# Nanobody substitutions against *Schizosaccharomyces pombe* otu1

Target, the putative ubiquitin thioesterase otu1: MSSLRLRLKYENQSAVETVEANATVGSFLDLVAAKFSLPRNSIALKFGFPPQDIPLVNSDVPLSTLVSSGQQILVLKNAATSFSTNEPAKPPIPNAATKPTFPPQTEISNPPAVSHQSKNTSQDPPYVSTPIGDIALRVMPDDNSCLFRALSKPLGFSPYELREIVANQVLSNPDIYSTAILGKPSIEYASWIRKETSWGGYIELSILSSHFGVEICSVDVKTGRVDSYNPQPATGQRTYIVYSGIHYDLAALAAVLWDTDVDVVLFDASDVTITPYVQQLASLLKNMHYYTDTASFSIRCTICGTGLVGEKDATAHALATGHTQFGEY

Starting nanobody, numbered sequentially along the chain: DVQLVESGGGLVQPGGSLRLSCAASGFTFSHYSVGWFRQAPGKEREFIGAISYSGDETYYADSVKGRFTISRDNSKNTLYLQMNSLRPEDTAVYYCAKDRGFSYEVRSPLAYDYWGQGTLVTVSS

Predicted structure:
Amino acid sequence: MSSLRLRLKYENQSAVETVEANATVGSFLDLVAAKFSLPRNSIALKFGFPPQDIPLVNSDVPLSTLVSSGQQILVLKNAATSFSTNEPAKPPIPNAATKPTFPPQTEISNPPAVSHQSKNTSQDPPYVSTPIGDIALRVMPDDNSCLFRALSKPLGFSPYELREIVANQVLSNPDIYSTAILGKPSIEYASWIRKETSWGGYIELSILSSHFGVEICSVDVKTGRVDSYNPQPATGQRTYIVYSGIHYDLAALAAVLWDTDVDVVLFDASDVTITPYVQQLASLLKNMHYYTDTASFSIRCTICGTGLVGEKDATAHALATGHTQFGEY
Amino acid sequence: DVQLVESGGGLVQPGGSLRLSCAASGFTFSHYSVGWFRQAPGKEREFIGAISYSGDETYYADSVKGRFTISRDNSKNTLYLQMNSLRPEDTAVYYCAKDRGFSYEVRSPLAYDYWGQGTLVTVSS
Repeated sequence: MSSLRLRLKYENQSAVETVEANATVGSFLDLVAAKFSLPRNSIALKFGFPPQDIPLVNSDVPLSTLVSSGQQILVLKNAATSFSTNEPAKPPIPNAATKPTFPPQTEISNPPAVSHQSKNTSQDPPYVSTPIGDIALRVMPDDNSCLFRALSKPLGFSPYELREIVANQVLSNPDIYSTAILGKPSIEYASWIRKETSWGGYIELSILSSHFGVEICSVDVKTGRVDSYNPQPATGQRTYIVYSGIHYDLAALAAVLWDTDVDVVLFDASDVTITPYVQQLASLLKNMHYYTDTASFSIRCTICGTGLVGEKDATAHALATGHTQFGEY
Repeated sequence: DVQLVESGGGLVQPGGSLRLSCAASGFTFSHYSVGWFRQAPGKEREFIGAISYSGDETYYADSVKGRFTISRDNSKNTLYLQMNSLRPEDTAVYYCAKDRGFSYEVRSPLAYDYWGQGTLVTVSS
């Protein structure tokens, strides 16, 4: 039996819900209305980044045809006076047709006990040979900044600078990066993402890809899924990161496997051959079990960064700390 | 210009302690990770440890874990290395280094673009 695991956000409240894969939009809307004590006809649902409406008019449509497991669903109370048809603050996101998703959520058992500690410390990095050379995995340090470290070389800025760019974009565009989208006020989000202990995710990928005009493709090790941020990049350039459950690494064309200084990390976005090569690398990594099974850390507190296992653990954390904002790993 | 100046080296007996300092100038110290390396005569530079720009993350070589402690004071633009339980094999010139900011490996000398001139530490009975 397939199921969808979704994070629901309404103002400062959040919940992780598991619904049957055949659940309809209508039945999901009933669940959301009950969960947040909202009139059913006042609810708007959005997903992805930028947030896109979930059509509510066809309530018999299976939810799984519109959203993927692991996605965050924004719950908004729709006001009769809202001018949603003429939103002047639509973000200038170059990838308007792309719908970013959270990492896949169909969990294979066997959560690893620990981090990525066993990654080829004394051997060649994982790689696949291709007609254009070796596509290799460049492993980031196992810390809270791995997304920013993976993007530092392609984008040409330090993790500190990348966090500052995100924070400044959030602050400069509060109509785009509202509390509904961020889960907290833009000022608080900016302060939070500046902290080195704060994990980056899809919001940061969307902002950075748009800001630099570079397509960022995240390739999931467990599923092979490719999430594209900014698929028509202004620079015509693309970079690939590899997502292994709680960690981001960089895919590079390595002229010399043990010498990262000569890596090619930016590719022509029109070159259709590179993505399959990175997917071959992801398949190799999957066979090596190069991923963390996030079943033991299915969510995290976005306020303090604590890893949490399931709704019961999140509830206990909220009661103990007062923190009620949770993100997916 | 970027400058890194190590100090605090000297002669110490086995089992002793020593504290190294690295004064940084010419860049915004609080924006970059910094690290310590050492080089014994006839050997390659060896990673000792690194500390992130806020000081929240530290990294150590296995050979020094539990004996050496890295810290930084961003208000003084200074990196420190506290060395305890020193051994003769810790004898080396110790260098501080500035992370170039867009490298993906903290333990490689290639991650660092500016280096100090070094300070000599001799552990001898």

All structures and binding effects described here are computed predictions, not measurements.

## 1. H31I/F102V

Does H31I/F102V improve binding over the starting nanobody, the first baseline?

No, predicted binding declines sharply. In the baseline, binder H31 in CDR1 lies against target Y160 and hydrogen-bonds to it, while F102 in CDR3 rests on target S152. Isoleucine cannot make that hydrogen bond, which may matter, but the design cannot be placed reliably and neither substitution can be blamed alone. Both are dropped.

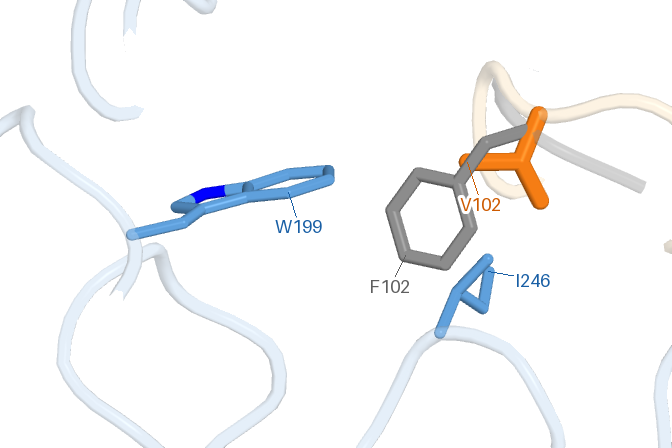
F102V near target W199 and I246, with the old binder laid onto the new pose (old side chain gray, new orange, target residues blue). Here and below, any dashes link polar atoms that lie close in one sampled model; the description keeps to bonds found in a majority of the models.

## 2. F102Y/Y104R

Where does F102Y/Y104R stand relative to the baseline?

It is predicted to fall far behind, so the baseline stays. Binder Y104 nestles among target R138, M140, K153, L250 and T260 and hydrogen-bonds to D263. Arginine would replace that ring with a positive charge beside two basic residues. This seems more disruptive than adding a hydroxyl to binder F102, though the new pose is too uncertain to confirm it.

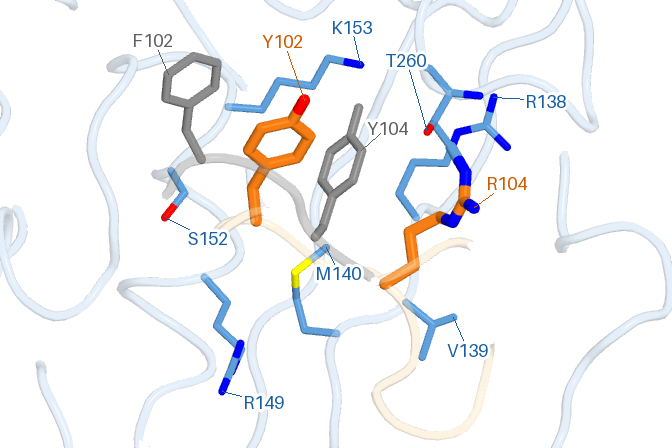
Y104R and F102Y with target R138, V139, M140, R149, S152, K153 and T260.

## 3. H31Y

Does H31Y weaken the interaction?

Yes, the modelled interaction weakens greatly, and the substitution is rejected. With only binder H31 changed, no dependable binding arrangement remains. Tyrosine is also aromatic and can form hydrogen bonds, so the fit against target Y160 probably depends on histidine's smaller ring or the placement of its nitrogens.

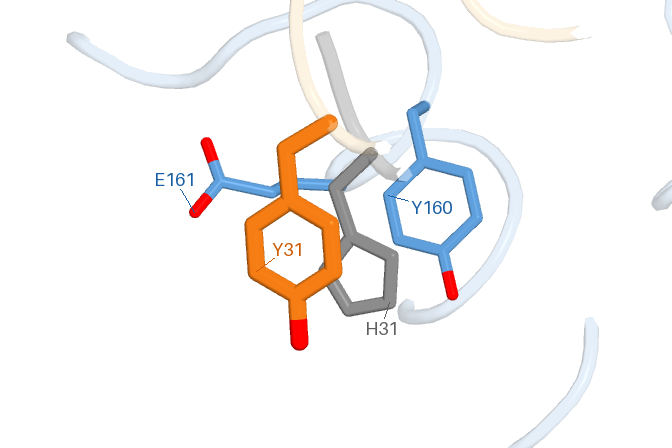
H31Y beside target Y160 and E161.

## 4. F102T/V106W

Does F102T/V106W leave affinity unchanged?

No, predicted affinity increases, and this design becomes the baseline. Binder T102 keeps the contact with target S152 and adds G156 and F157. W106 meets target P141 as valine did, plausibly offering the proline a broader surface. The pose shifts, costing contacts from binder S54, E57 and Y59 to target E196, N144 and D143, respectively. Either substitution, or both, could supply the net gain.

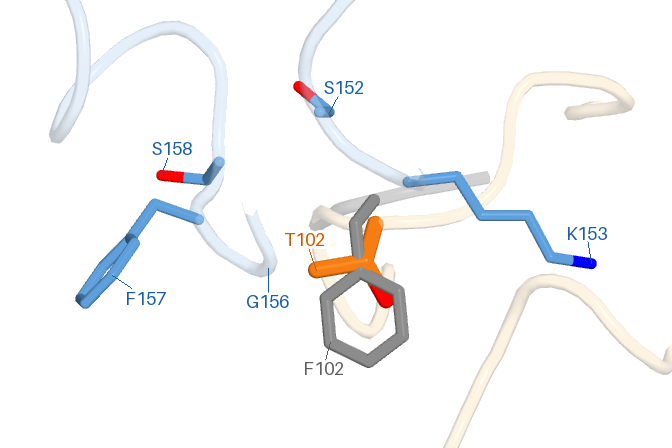
F102T with target S152, K153, G156, F157 and S158.

## 5. S54K/L110N

Does S54K/L110N bind better than the baseline?

No, computed binding declines, and the baseline stands. Binder K54 keeps a backbone hydrogen bond to target E196 but loses the one made by the serine hydroxyl. Where binder L110 only grazed target D259 and D261, N110 hydrogen-bonds to D261 and the K99–T101 backbone in a shifted pose. These added bonds do not translate into a better design, and the contacts leave the cause unclear.

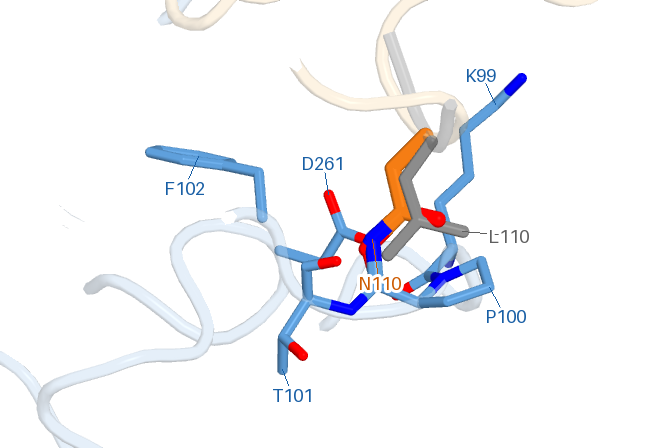
L110N with target K99, P100, T101, F102 and D261, the old binder overlaid on the new pose.

## 6. Y53W/E57H

How does Y53W/E57H compare with the baseline?

The two are about level in predicted binding, so the baseline is retained. Binder W53 still touches target Y160 and E196 and also reaches P159 and R163. H57 stays against target D143 and adds a hydrogen bond to N144. Both CDR2 positions appear to accept these rings, although the wider contact brings no clear benefit.

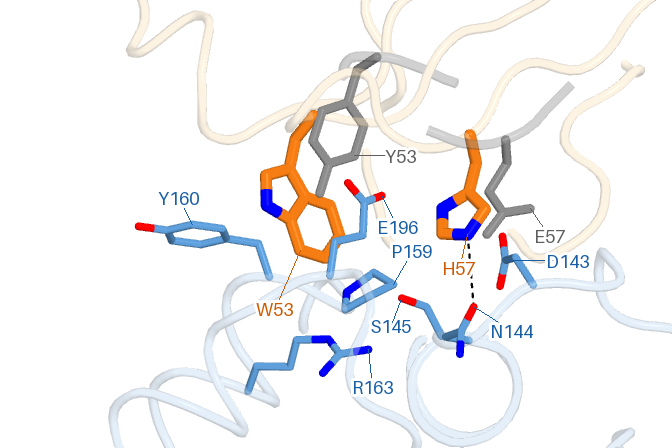
Y53W and E57H with target D143, N144, P159, Y160, R163 and E196.

## 7. S52L/W106V

Does S52L/W106V loosen the binder's hold on the target?

Yes, the interaction is predicted to be far weaker, and neither substitution is kept. Leucine lacks the hydroxyl through which binder S52 bonds to target E196, and valine removes the large ring against target P141. No trustworthy pose emerges. The starting nanobody does dock with V106, which casts suspicion on S52L without isolating it.

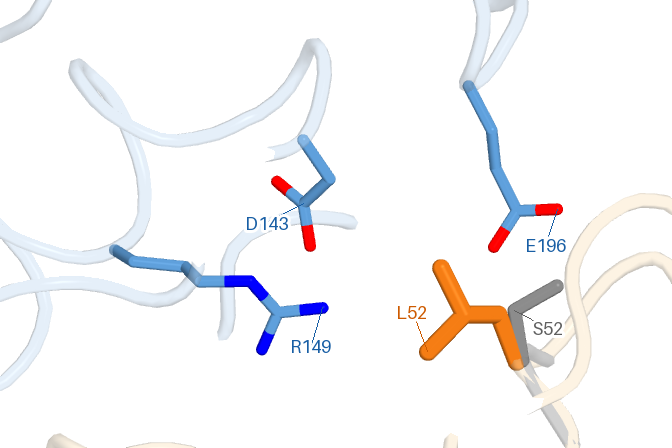
S52L with target D143, R149 and E196, the old binder superposed on the new pose.

## 8. Y53K/E57N

Does Y53K/E57N leave affinity intact?

No, expected affinity drops steeply, and the baseline is unchanged. Binder Y53 had lain against target Y160 and E196, and E57 against target D143, but the replacements cannot be located with confidence. Although lysine might seem a good partner for target E196, losing the aromatic surface at binder position 53 may outweigh any attraction. E57N could also contribute.

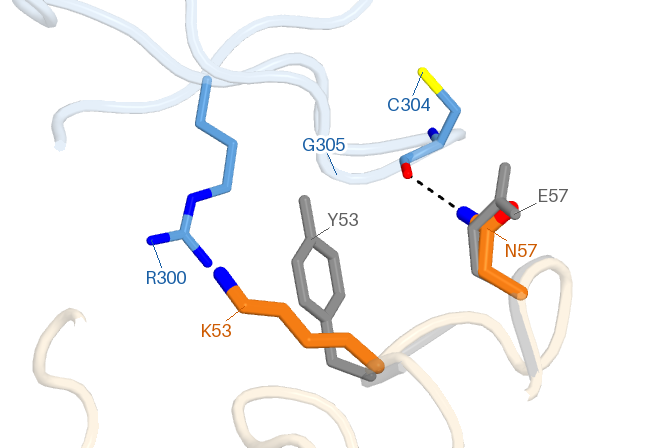
Y53K and E57N with target R300, C304 and G305, the old binder laid onto the new pose.

## 9. E105K/W106V

Does E105K/W106V improve on the baseline?

No, modelled binding is much worse, and the pair is discarded. Binder E105 only brushes target T260, but reversing its charge could disturb the neighborhood of binder Y104, which sits by target R138 and K153. The tryptophan on target P141 is also gone again. Both designs containing W106V lack a reliable pose, which suggests, without proving, that this ring matters.

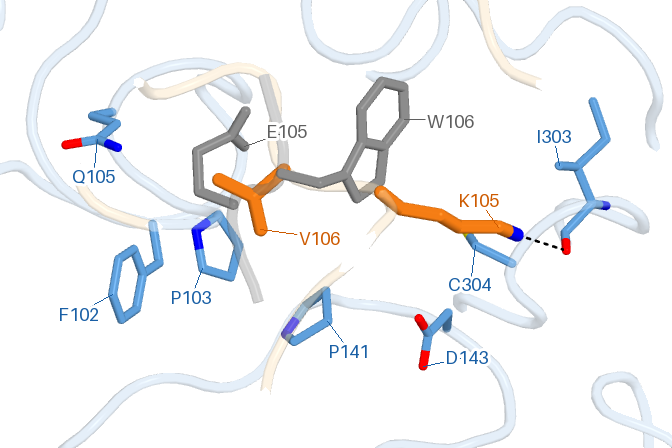
W106V and E105K with target F102, P103, Q105, P141, D143, I303 and C304, the old binder overlaid on the new pose.

## 10. E57Y/L110H

Where does E57Y/L110H rank against the baseline?

It comes out ahead in predicted binding and is the new baseline. Binder E57 had placed an acid against target D143. In a shifted pose, Y57 covers target D143, E196 and T197 and hydrogen-bonds to the N144 backbone. A neutral ring plausibly suits this acidic patch better. Binder H110 also meets target D261 more fully than leucine did, so the credit cannot be divided.

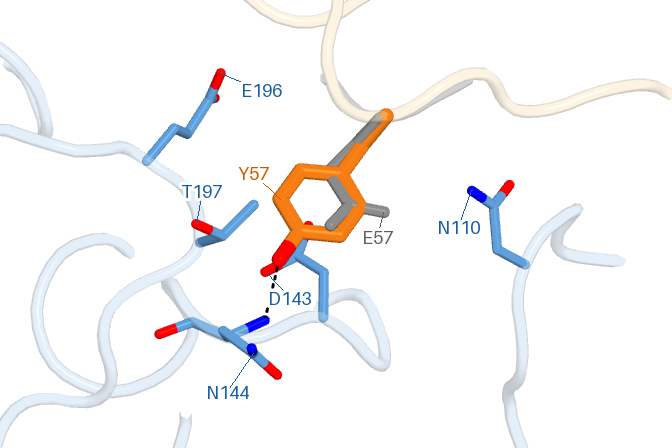
E57Y with target N110, D143, N144, E196 and T197, the old binder superposed on the new pose.

## 11. S33D/S54G/D56S

Does S33D/S54G/D56S weaken the interaction?

No, the computed interaction tightens greatly, and all three substitutions enter the baseline. Binder S33 had no steady partner, whereas D33 forms a salt bridge with target R149. D56S replaces a negative charge close to target E196 with a hydroxyl that bonds to it.

G54 gives up its side-chain hydrogen bond, but the pose shifts and the backbones of binder G54, G55 and S56 all bond to target E196. Binder Y57 also engages target N144 more closely. Better charge matching and a glycine that lets the loop cradle the glutamate are likely reasons, though none is tested alone.

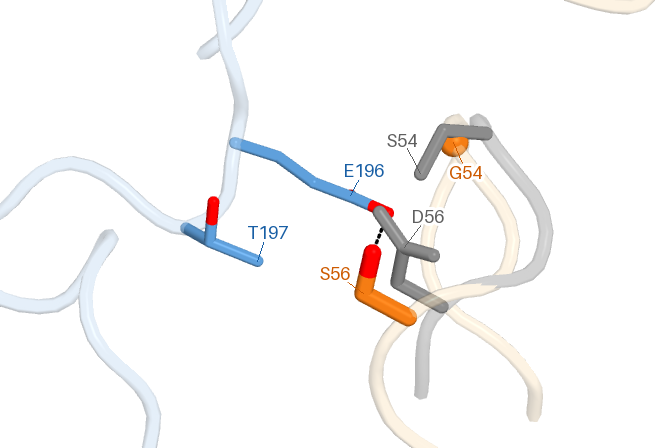
D56S and S54G beside target E196 and T197.

## 12. D33E/T58W

Is affinity preserved with D33E/T58W?

Not quite: predicted affinity slips slightly, so the baseline holds. Binder E33 keeps the salt bridge to target R149. T58 had no stable contact, while W58 reaches target L4, S64, V67 and S68, outside the main site. As the pose shifts, binder Y57 loses a hydrogen bond to target N144, Y59 its packing against D143, and E105 its contact with T260. The outlying gains may not repay these central losses.

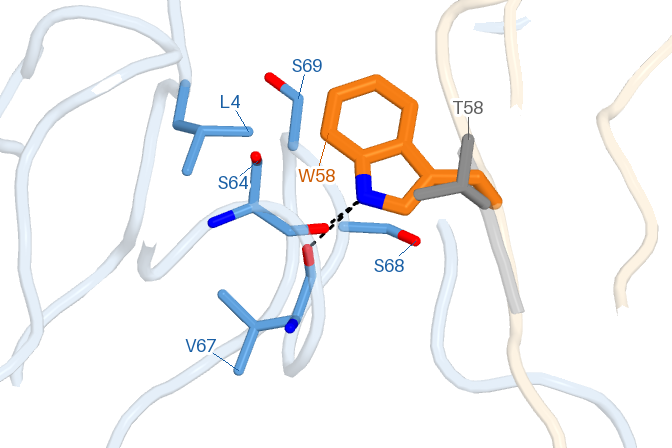
T58W with target L4, S64, V67, S68 and S69, the old binder laid onto the new pose.

## 13. Y53I/W106M/H110Q

Does Y53I/W106M/H110Q bind better than the baseline?

No, binding is predicted to decline, and none of the three is carried forward. Binder I53 still touches target Y160 and E196 and gains a backbone bond to E196, but loses tyrosine's hydrogen bond to R163. M106 remains on target P141, while Q110 trades a faint contact with target D261 for one with target N110. Binder Y59 loses its packing against target P141 and D143. Removing the aromatic rings may loosen the fit, but the effects cannot be separated.

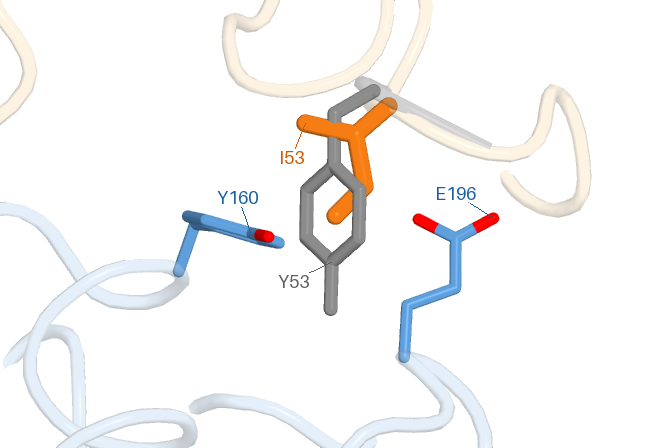
Y53I with target Y160 and E196, the old binder overlaid on the new pose.

## 14. H31E/Y57K/Y104Q

Where does H31E/Y57K/Y104Q stand relative to the baseline?

It trails far behind in the prediction and is set aside. Three binder rings disappear together: H31 from target Y160, Y57 from the patch around target D143, and Y104 from the site around target M140. No credible pose remains. This agrees with earlier losses involving binder positions 31 and 104, without showing which substitution costs most.

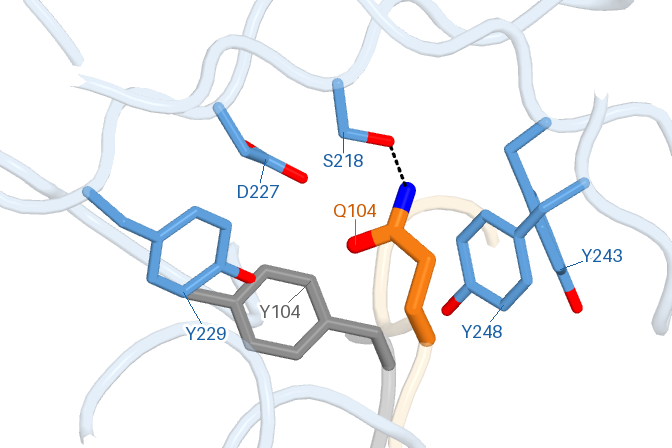
Y104Q with target S218, D227, Y229, Y243 and Y248, the old binder superposed on the new pose.

## What the predictions favor

Design 11 is the best overall, with far better predicted binding than the start. It carries S33D/S54G/D56S/E57Y/F102T/V106W/L110H.

Its sequence: DVQLVESGGGLVQPGGSLRLSCAASGFTFSHYDVGWFRQAPGKEREFIGAISYGGSYTYYADSVKGRFTISRDNSKNTLYLQMNSLRPEDTAVYYCAKDRGTSYEWRSPHAYDYWGQGTLVTVSS

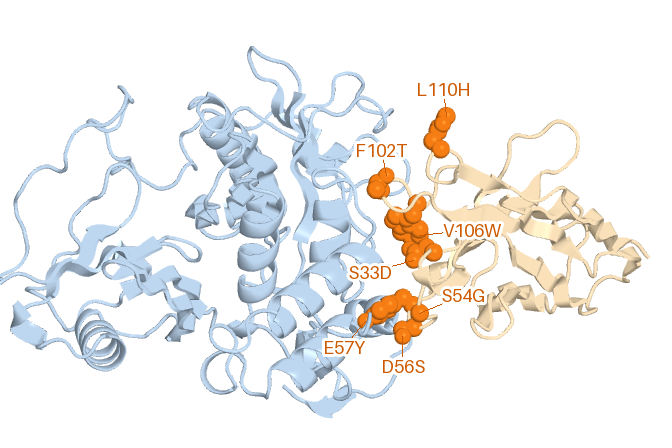
The final complex, with the target pale blue, the binder pale orange and side chains that differ from the start as orange spheres.

In the binder's CDR1, the predictions favor histidine at 31 against target Y160 and an acid at 33 facing target R149. In CDR2, they favor small, uncharged residues at 52 and 54–56 that surround target E196 with hydrogen bonds. Aromatic side chains flank them, at 53 by target Y160 and R163, and at 57 and 59 over target D143. In CDR3, they favor Y104 in its partly hydrophobic, partly charged site, with T102 by target G156 and F157 and W106 on target P141. Most of these preferences rest on combined substitutions.

The models argue against replacing binder H31, placing acids beside target D143 or E196, adding bulk at binder positions 52 or 54, and exchanging interface rings for charged or aliphatic side chains. Extra contacts outside the main site do not by themselves signal stronger predicted binding.